The target is a MaoC/PaaZ C-terminal domain-containing protein from Bacillaceae.

Target sequence: MSPTSMISHRLIFSKQDIRDYAEVSGDFNPIHLSEKDAKRMGFKACLVHGMLVMGRIGAVCRAQLGIEAFIKDYDIRFQAPVYVESPYELELEMEGHELSFHLYSKAGSSVIKGKTKINTSRMEDHHEW

Starting minibinder: MSSSSRRGRKRLELEIVFPPDDGKSLDAVLQKLASSRLADTDIDAKNYRVRVRNELRRVRRRRGRNEDEDELVQVAKITIEIE

Predicted starting complex, target first:
């Protein structure tokens, strides 16, 4: 077995996902909901809300780490837009207590990269302020 | 709130403290962040970085007349850097 694990997940955000998120978040910016407005601003299609992408990636990370894992750090860089209804490939790699991830477009371009760090136990990192 | 400008970059920093018995996960942090309606701009049209540092803080909670019990609350420290 290799010293690191590589796992791959397909991600796609539907128009319904975007409508639902707009309702919950209150973010109805037309760049997410109007293809005409998004294209006028120079984008190929509507953009997924960054916070929704963060949540979906976070959920995938948590599923890999297990329900008991406490995510100590979450660090995500948005390097290009994530488009509604477009397929993406999320690649994850675990090394020690760090889970690294990259989101790739269909064409193979890096759209997002980041990492999470976990504690091995919920009680290991106690700070009182 | 602090911000810095270099090549048009902005930096936002915030801290969220969750009450006892509330969610203690990344999902809870992201839900709170989403509902906060981050400041003035549509950052989704830009490149940006979000960093969340979660800490568990032990606090004393009063439990009637005899004994207090310790309780863990989640504190999330968040940094957003916009290109």
């Amino acid at each position: 077995m290799s010293p690191t694990s590589m796992i791959s997940h397909r991600l796609i955000f539907s128009k319904q996902d975007i409508r639902d998120y707009a309702e919950v978040s209150g973010d109805f910016n037309p760049i997410h909901l109007s293809e005409k407005d998004a294209k006028r601003m120079g984008f190929k299609a509507c953009l997924v809300h960054g916070m929704l992408v963060m949540g979906r990636i976070g959920a995938v990370c948590r599923a890999q780490l297990g329900i008991e894992a406490f995510i100590k750090d979450y660090d995500i860089r948005f390097q290009a837009p994530v488009y509604v209804e477009s397929p993406y490939e999320l690649e994850l790699e675990m090394e020690g207590h760090e889970l690294s991830f990259h989101l790739y477009s269909k064409a193979g371009s890096s759209v997002i990269k980041g990492k999470t760090k976990i504690n091995t136990s919920r009680m290991e990192d106690h700070h009182e302020w | 709130m602090s911000s810095s400008s270099r090549r048009g970059r902005k930096r936002l920093e915030l801290e969220i403290v969750f009450p006892p018995d509330d969610g203690k996960s990344l999902d809870a942090v992201l839900q709170k962040l989403a509902s906060s309606r981050l400041a003035d701009t549509d950052i989704d049209a830009k490149n940006y970085r979000v960093r969340v540092r979660n800490e568990l803080r032990r606090v004393r909670r009063r439990r009637g007349r005899n004994e207090d019990e310790d309780e863990l609350v989640q504190v999330a420290k968040i940094t957003i850097e916009i290109e």

All structures and binding effects described here were computed, not measured.

## Trial 1: S35P+Y48A+R60W

Binder Y48 lay against target F78 and shared a backbone hydrogen bond with it; S35 and R60 had no stable contacts. The predicted verdict was a greatly impaired binder. A48 kept both interactions, but binder D42 lost its hydrogen bond to target N29. Proline may have disturbed the first helix, or the tyrosine's bulk may have mattered.

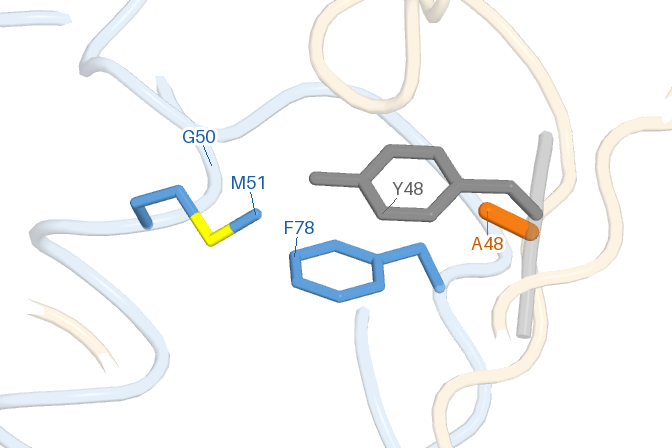
Y48A near target G50, M51 and F78, with the old side chain gray, the new one orange and target residues blue. The close-ups each come from a single predicted structure, whose polar contacts are dashed; the discussion ignores those that don't recur across predictions.

## Trial 2: D27E+L30F+N47I

Binder D27 grazed target G55, L30 rested on target M54, and N47 on target Q79. The variant was predicted to bind more strongly than the start and became the parent. F30 reached across target M54, G55 and Y74, I47 met target F78, and E27 had no stable partner. Better hydrophobic filling probably helped, since glycine leaves room for a ring, though no change was tested alone.

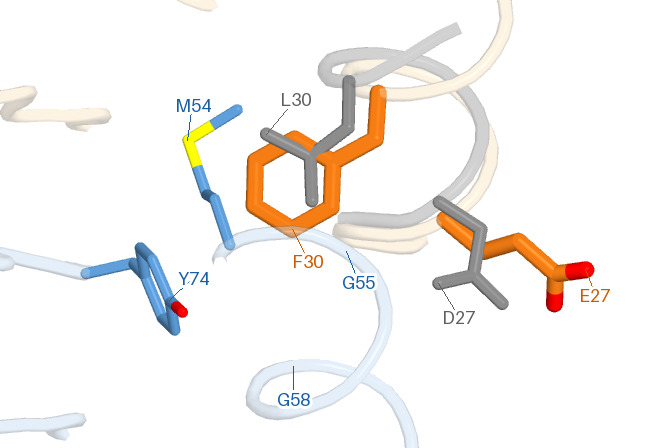
L30F and D27E near target M54, G55, G58 and Y74.

## Trial 3: I47V+V50A

Binder I47 touched target F78, while V50 sat against target M54 and I76. Shrinking both worsened predicted binding sharply. V47 touched target M54 and F78, but A50 lost side-chain contact with target I76 while keeping the backbone hydrogen bond. The smaller pair probably underfilled this hydrophobic patch.

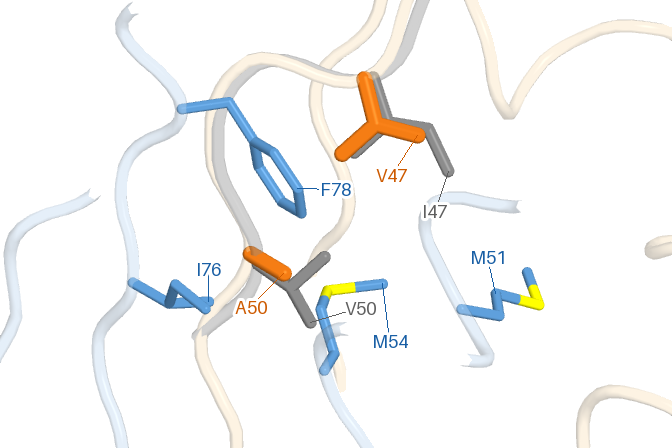
V50A and I47V near target M51, M54, I76 and F78.

## Trial 4: I47M+R51S

Binder I47 leaned on target F78, and R51 on target D75. Modelled engagement of the target waned greatly. The binder shifted, with M47 meeting target Q79 instead of F78 and S51 hydrogen-bonding to D75. That bond may have been poor compensation for losing both a hydrophobic contact and a positive charge beside an aspartate.

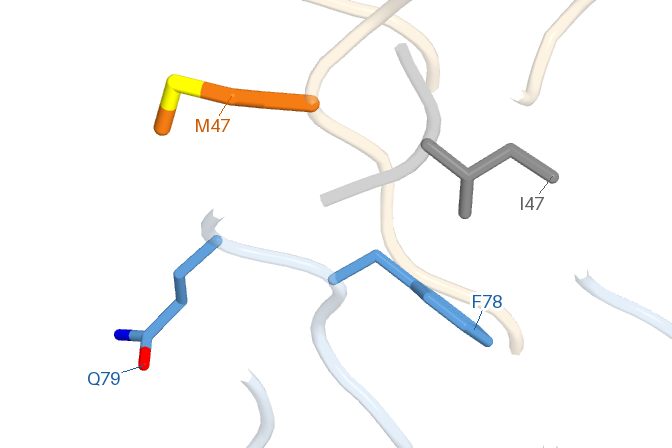
I47M near target F78 and Q79, with the old binder laid onto the new pose.

## Trial 5: V50I+R60Q

Binder V50 contacted target M54 and I76, whereas R60 had no lasting partner. Carrying these changes, the binder was predicted to attach about as firmly, and the parent was retained. I50 kept the backbone bond to target I76 and nestled against target M54 and F78. The site apparently tolerated a slightly larger branched side chain.

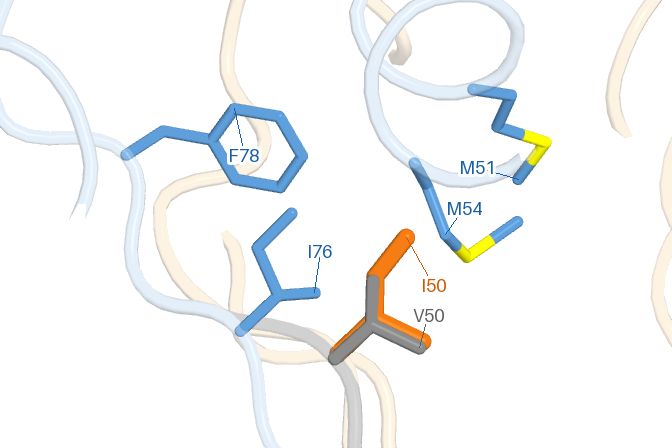
V50I near target M51, M54, I76 and F78.

## Trial 6: N54Y+I80M

Binder N54 touched target F70 and K72 and hydrogen-bonded to the backbones of target I71 and K72; I80 brushed target M51. There was reason to expect weaker binding from this pair. M80 settled against M51, and Y54 against target I71, K72 and Y74, but the bond to I71 disappeared. Asparagine's small amide probably suited this exposed backbone better than a ring did.

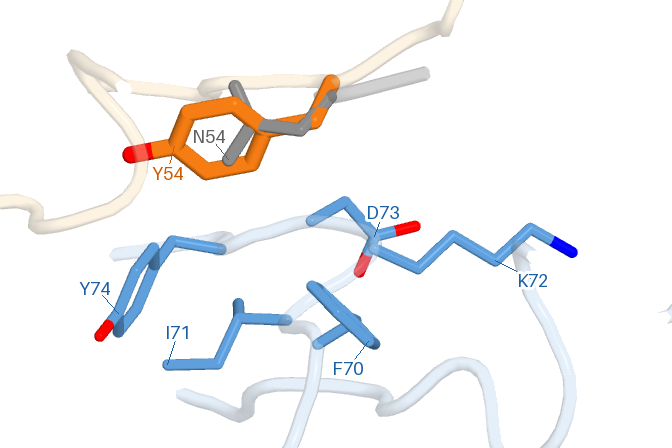
N54Y beside target F70 through Y74.

## Trial 7: R49H+E55L+R58H

Binder R49 formed a salt bridge with target D75, despite lying near the like-charged target R77. Binder E55 skimmed target F70, and R58 touched target H126. The computed verdict was a much poorer binder. H49 offered D75 a hydrogen bond in place of the salt bridge, and L55 and H58 made only glancing contacts. Losing the charge pair was a plausible cause.

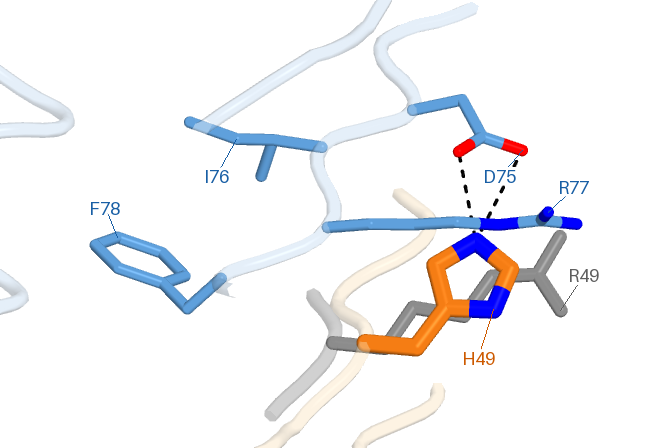
R49H beside target D75, I76, R77 and F78.

## Trial 8: D42E+R58Q+L72M

Binder D42 lightly touched target N29, R58 rested on target H126, and L72 had no stable contact. The variant was predicted to bind less strongly than the parent. None of the new residues held the target, and binder D44 traded its hydrogen bond to the target M51 backbone for one to target H32. These peripheral losses may have added up.

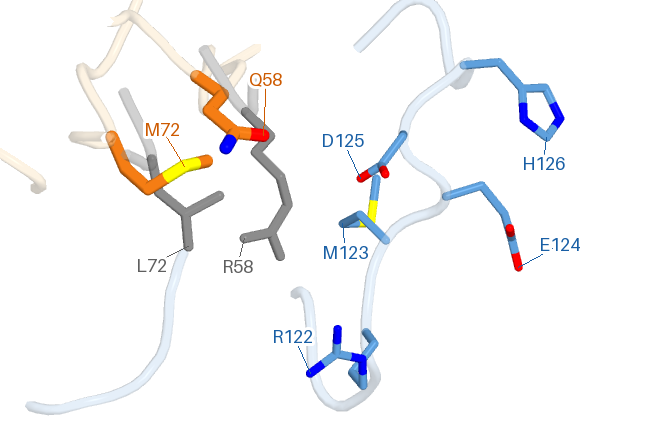
R58Q and L72M near target R122 through H126.

## Trial 9: V52R+R60E

Binder V52 paired with target Y74 through the backbone, while R60 had no persistent contact. Together the changes worsened predicted binding severely. E60 found no partner, and R52 hydrogen-bonded to the backbones of target F70 and I71. However, the binder moved, separating its F30 from target Y74 and its L26 from I71. Arginine probably crowded the neighbouring hydrophobic contacts.

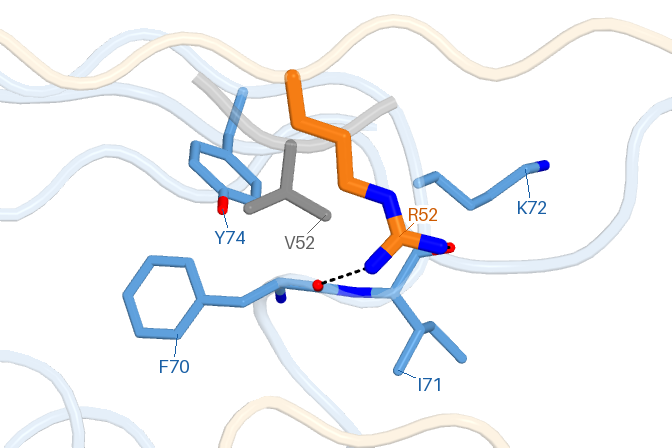
V52R near target F70, I71, K72 and Y74.

## Trial 10: L26M+S36R+R60H

Binder L26 lay against target I71 and Y74; S36 and R60 made no lasting contacts. Computed engagement of the target declined. M26 kept the same partners, R36 and H60 gained none, and binder V50 lost side-chain contact with target I76. The contacts gave no clear explanation.

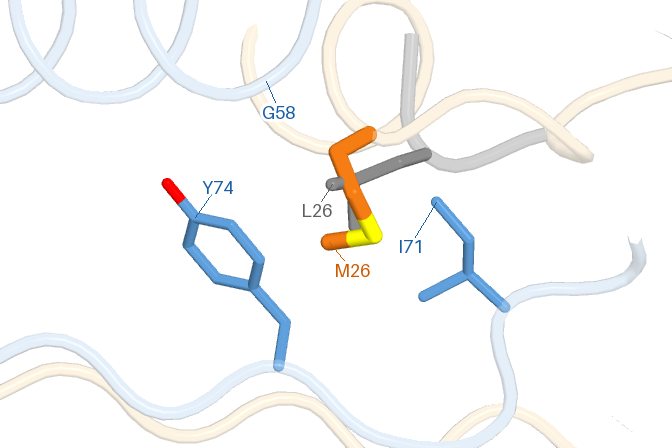
L26M near target G58, I71 and Y74.

## Trial 11: S25P+F30L+R53K

Binder F30 covered target M54, G55 and Y74, while S25 grazed target R62 and R53 grazed target K72 and D73. With these changes, the binder was expected to attach less firmly. P25 and K53 made only faint contacts, and L30 retained just M54. The ring's lost reach may have contributed, although the other changes could also have been responsible.

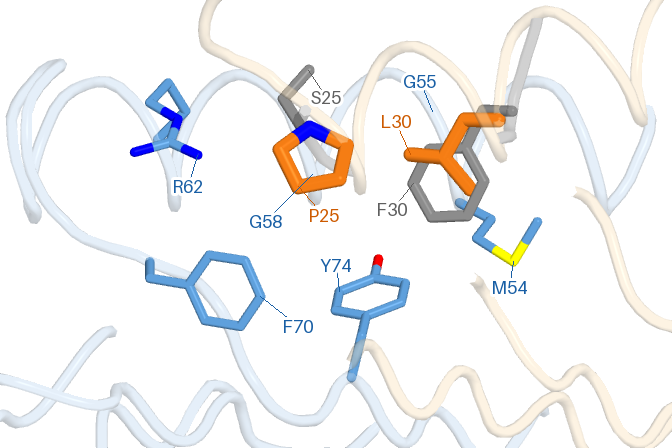
F30L and S25P near target M54, G55, G58, R62, F70 and Y74.

## Trial 12: K24A+F30I+R57E

Binder K24 brushed target F70 and R57 brushed target H126, while F30 spanned target M54, G55 and Y74. The modelling suggested weaker binding. A24 and E57 had no stable partners, and I30 kept M54 and G55 but missed Y74. As with leucine, an aliphatic side chain seemed too short to replace the ring.

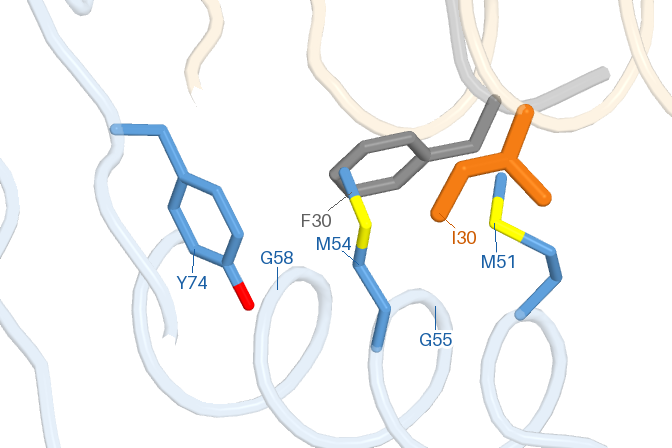
F30I near target M51, M54, G55, G58 and Y74.

## Trial 13: A39F+E55R

Binder A39 lightly touched target S25, G26 and D27, and E55 skimmed target F70. The predicted verdict was an improved binder, which became the parent. F39 settled on target M51. R55 formed a salt bridge with target D73, hydrogen-bonded to the target K72 backbone and lay against target W129, which binder V75 and K77 now also touched. Both the added hydrophobic cover and the charge reversal near an aspartate could have helped.

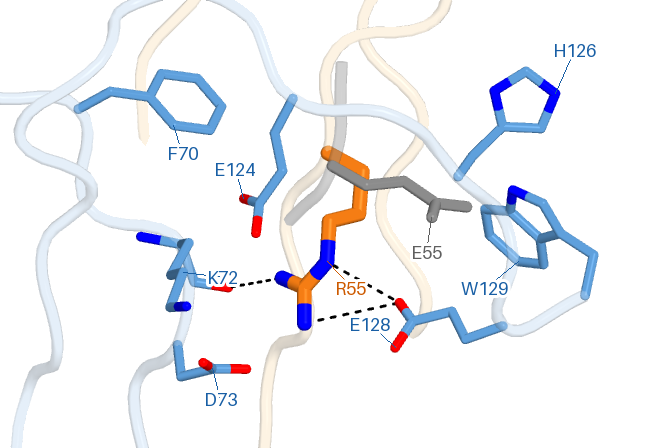
E55R near target F70, K72, D73, E128 and W129.

## Trial 14: F30R+R53F+R58L

In the new parent, binder F30 still covered target M54, G55 and Y74, R53 formed a salt bridge with target E128, and R58 had no stable contact. The variant was predicted to bind far less strongly. It could not be placed reliably on the target, so its contacts were unknown. Putting a charge into a hydrophobic site while removing a salt bridge was the likely problem.

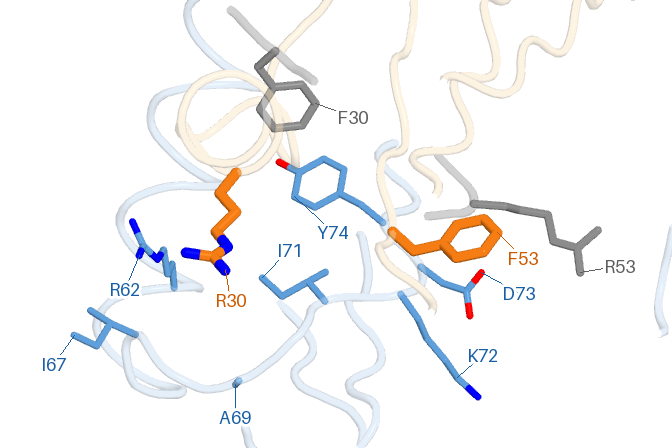
F30R and R53F near target R62, I71, K72, D73 and Y74, with the variant laid onto the earlier design's pose.

## Trial 15: S25P+R53K

Binder S25 had no lasting contact, and R53 paired with target E128. These changes, now without F30L, worsened predicted binding. P25 met target F70, but K53 lacked the salt bridge, and binder V75 and K77 parted from target W129. Arginine may have held the target's tail better than lysine. The result also cautioned against blaming trial 11 on F30L alone.

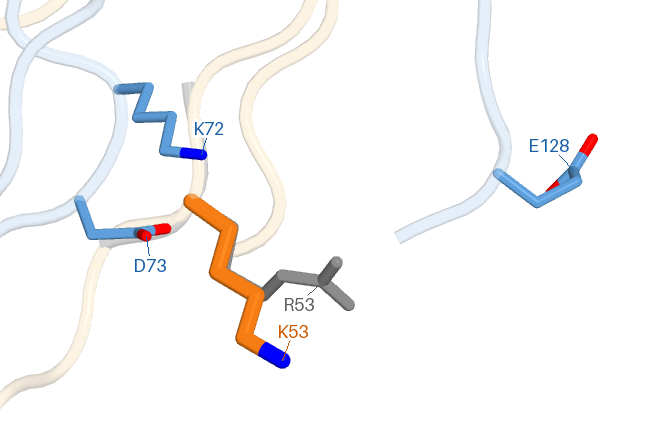
R53K near target K72, D73 and E128.

## Trial 16: R49K+V50Y+R58L

Binder R49 formed a salt bridge with target D75, V50 fitted against target M54 and I76, and R58 had no stable partner. Predicted engagement fell steeply. K49 lost the salt bridge but stayed near the positive target R77, and L58 found no partner. Y50 additionally reached target M51, yet the binder shifted and its I47 lost contact with M51. Tyrosine was probably too bulky, and lysine may have compounded the damage.

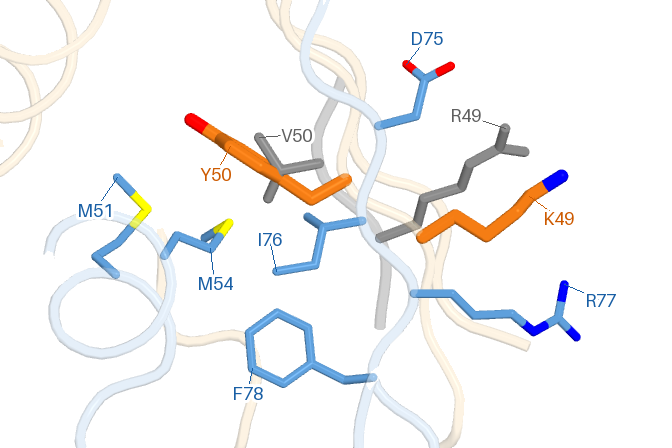
V50Y and R49K near target M51, M54 and D75 through F78.

## What the target wants

The best design came from trial 13. It carried D27E+L30F+A39F+N47I+E55R and was predicted to bind far better than the start, with a confidently modelled interface.

Final sequence: MSSSSRRGRKRLELEIVFPPDDGKSLEAVFQKLASSRLFDTDIDAKIYRVRVRNRLRRVRRRRGRNEDEDELVQVAKITIEIE

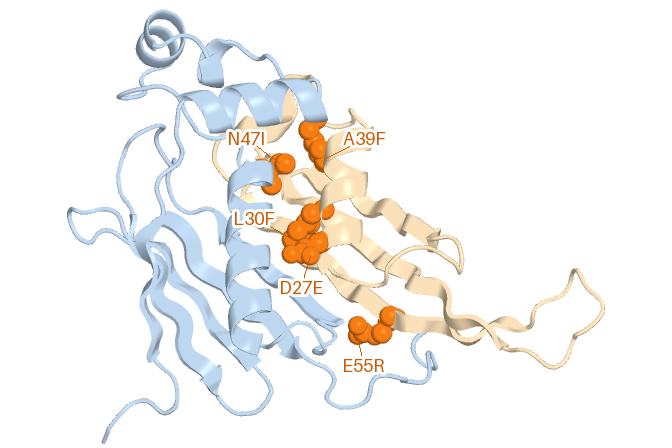
The final complex, with the target pale blue, the binder pale orange and side chains that differ from the start as orange spheres.

The predictions favor a binder strand whose residues 48, 50, 52 and 54 pair through the backbone with target F78, I76, Y74 and K72. Beside it, they favor hydrophobic cover for target M51, M54, G55, I71, Y74 and F78. In the binder, that means leucine at 26, phenylalanine at 30 and 39, isoleucine at 47, valine or isoleucine at 50, and valine at 52.

Among polar positions, they favor binder arginines at 49, 53 and 55, facing target D75, E128 and D73, and asparagine at 54 for the target I71 backbone. In the final model, binder E27 also paired with target R62, and D44 bonded to the target G50 and M51 backbones.

The predictions argue against a tiny or bulky residue at binder position 50, arginine at 30 or 52, and lysine in place of the salt-bridging arginines. Because every trial combined changes, each of these preferences remains an inference.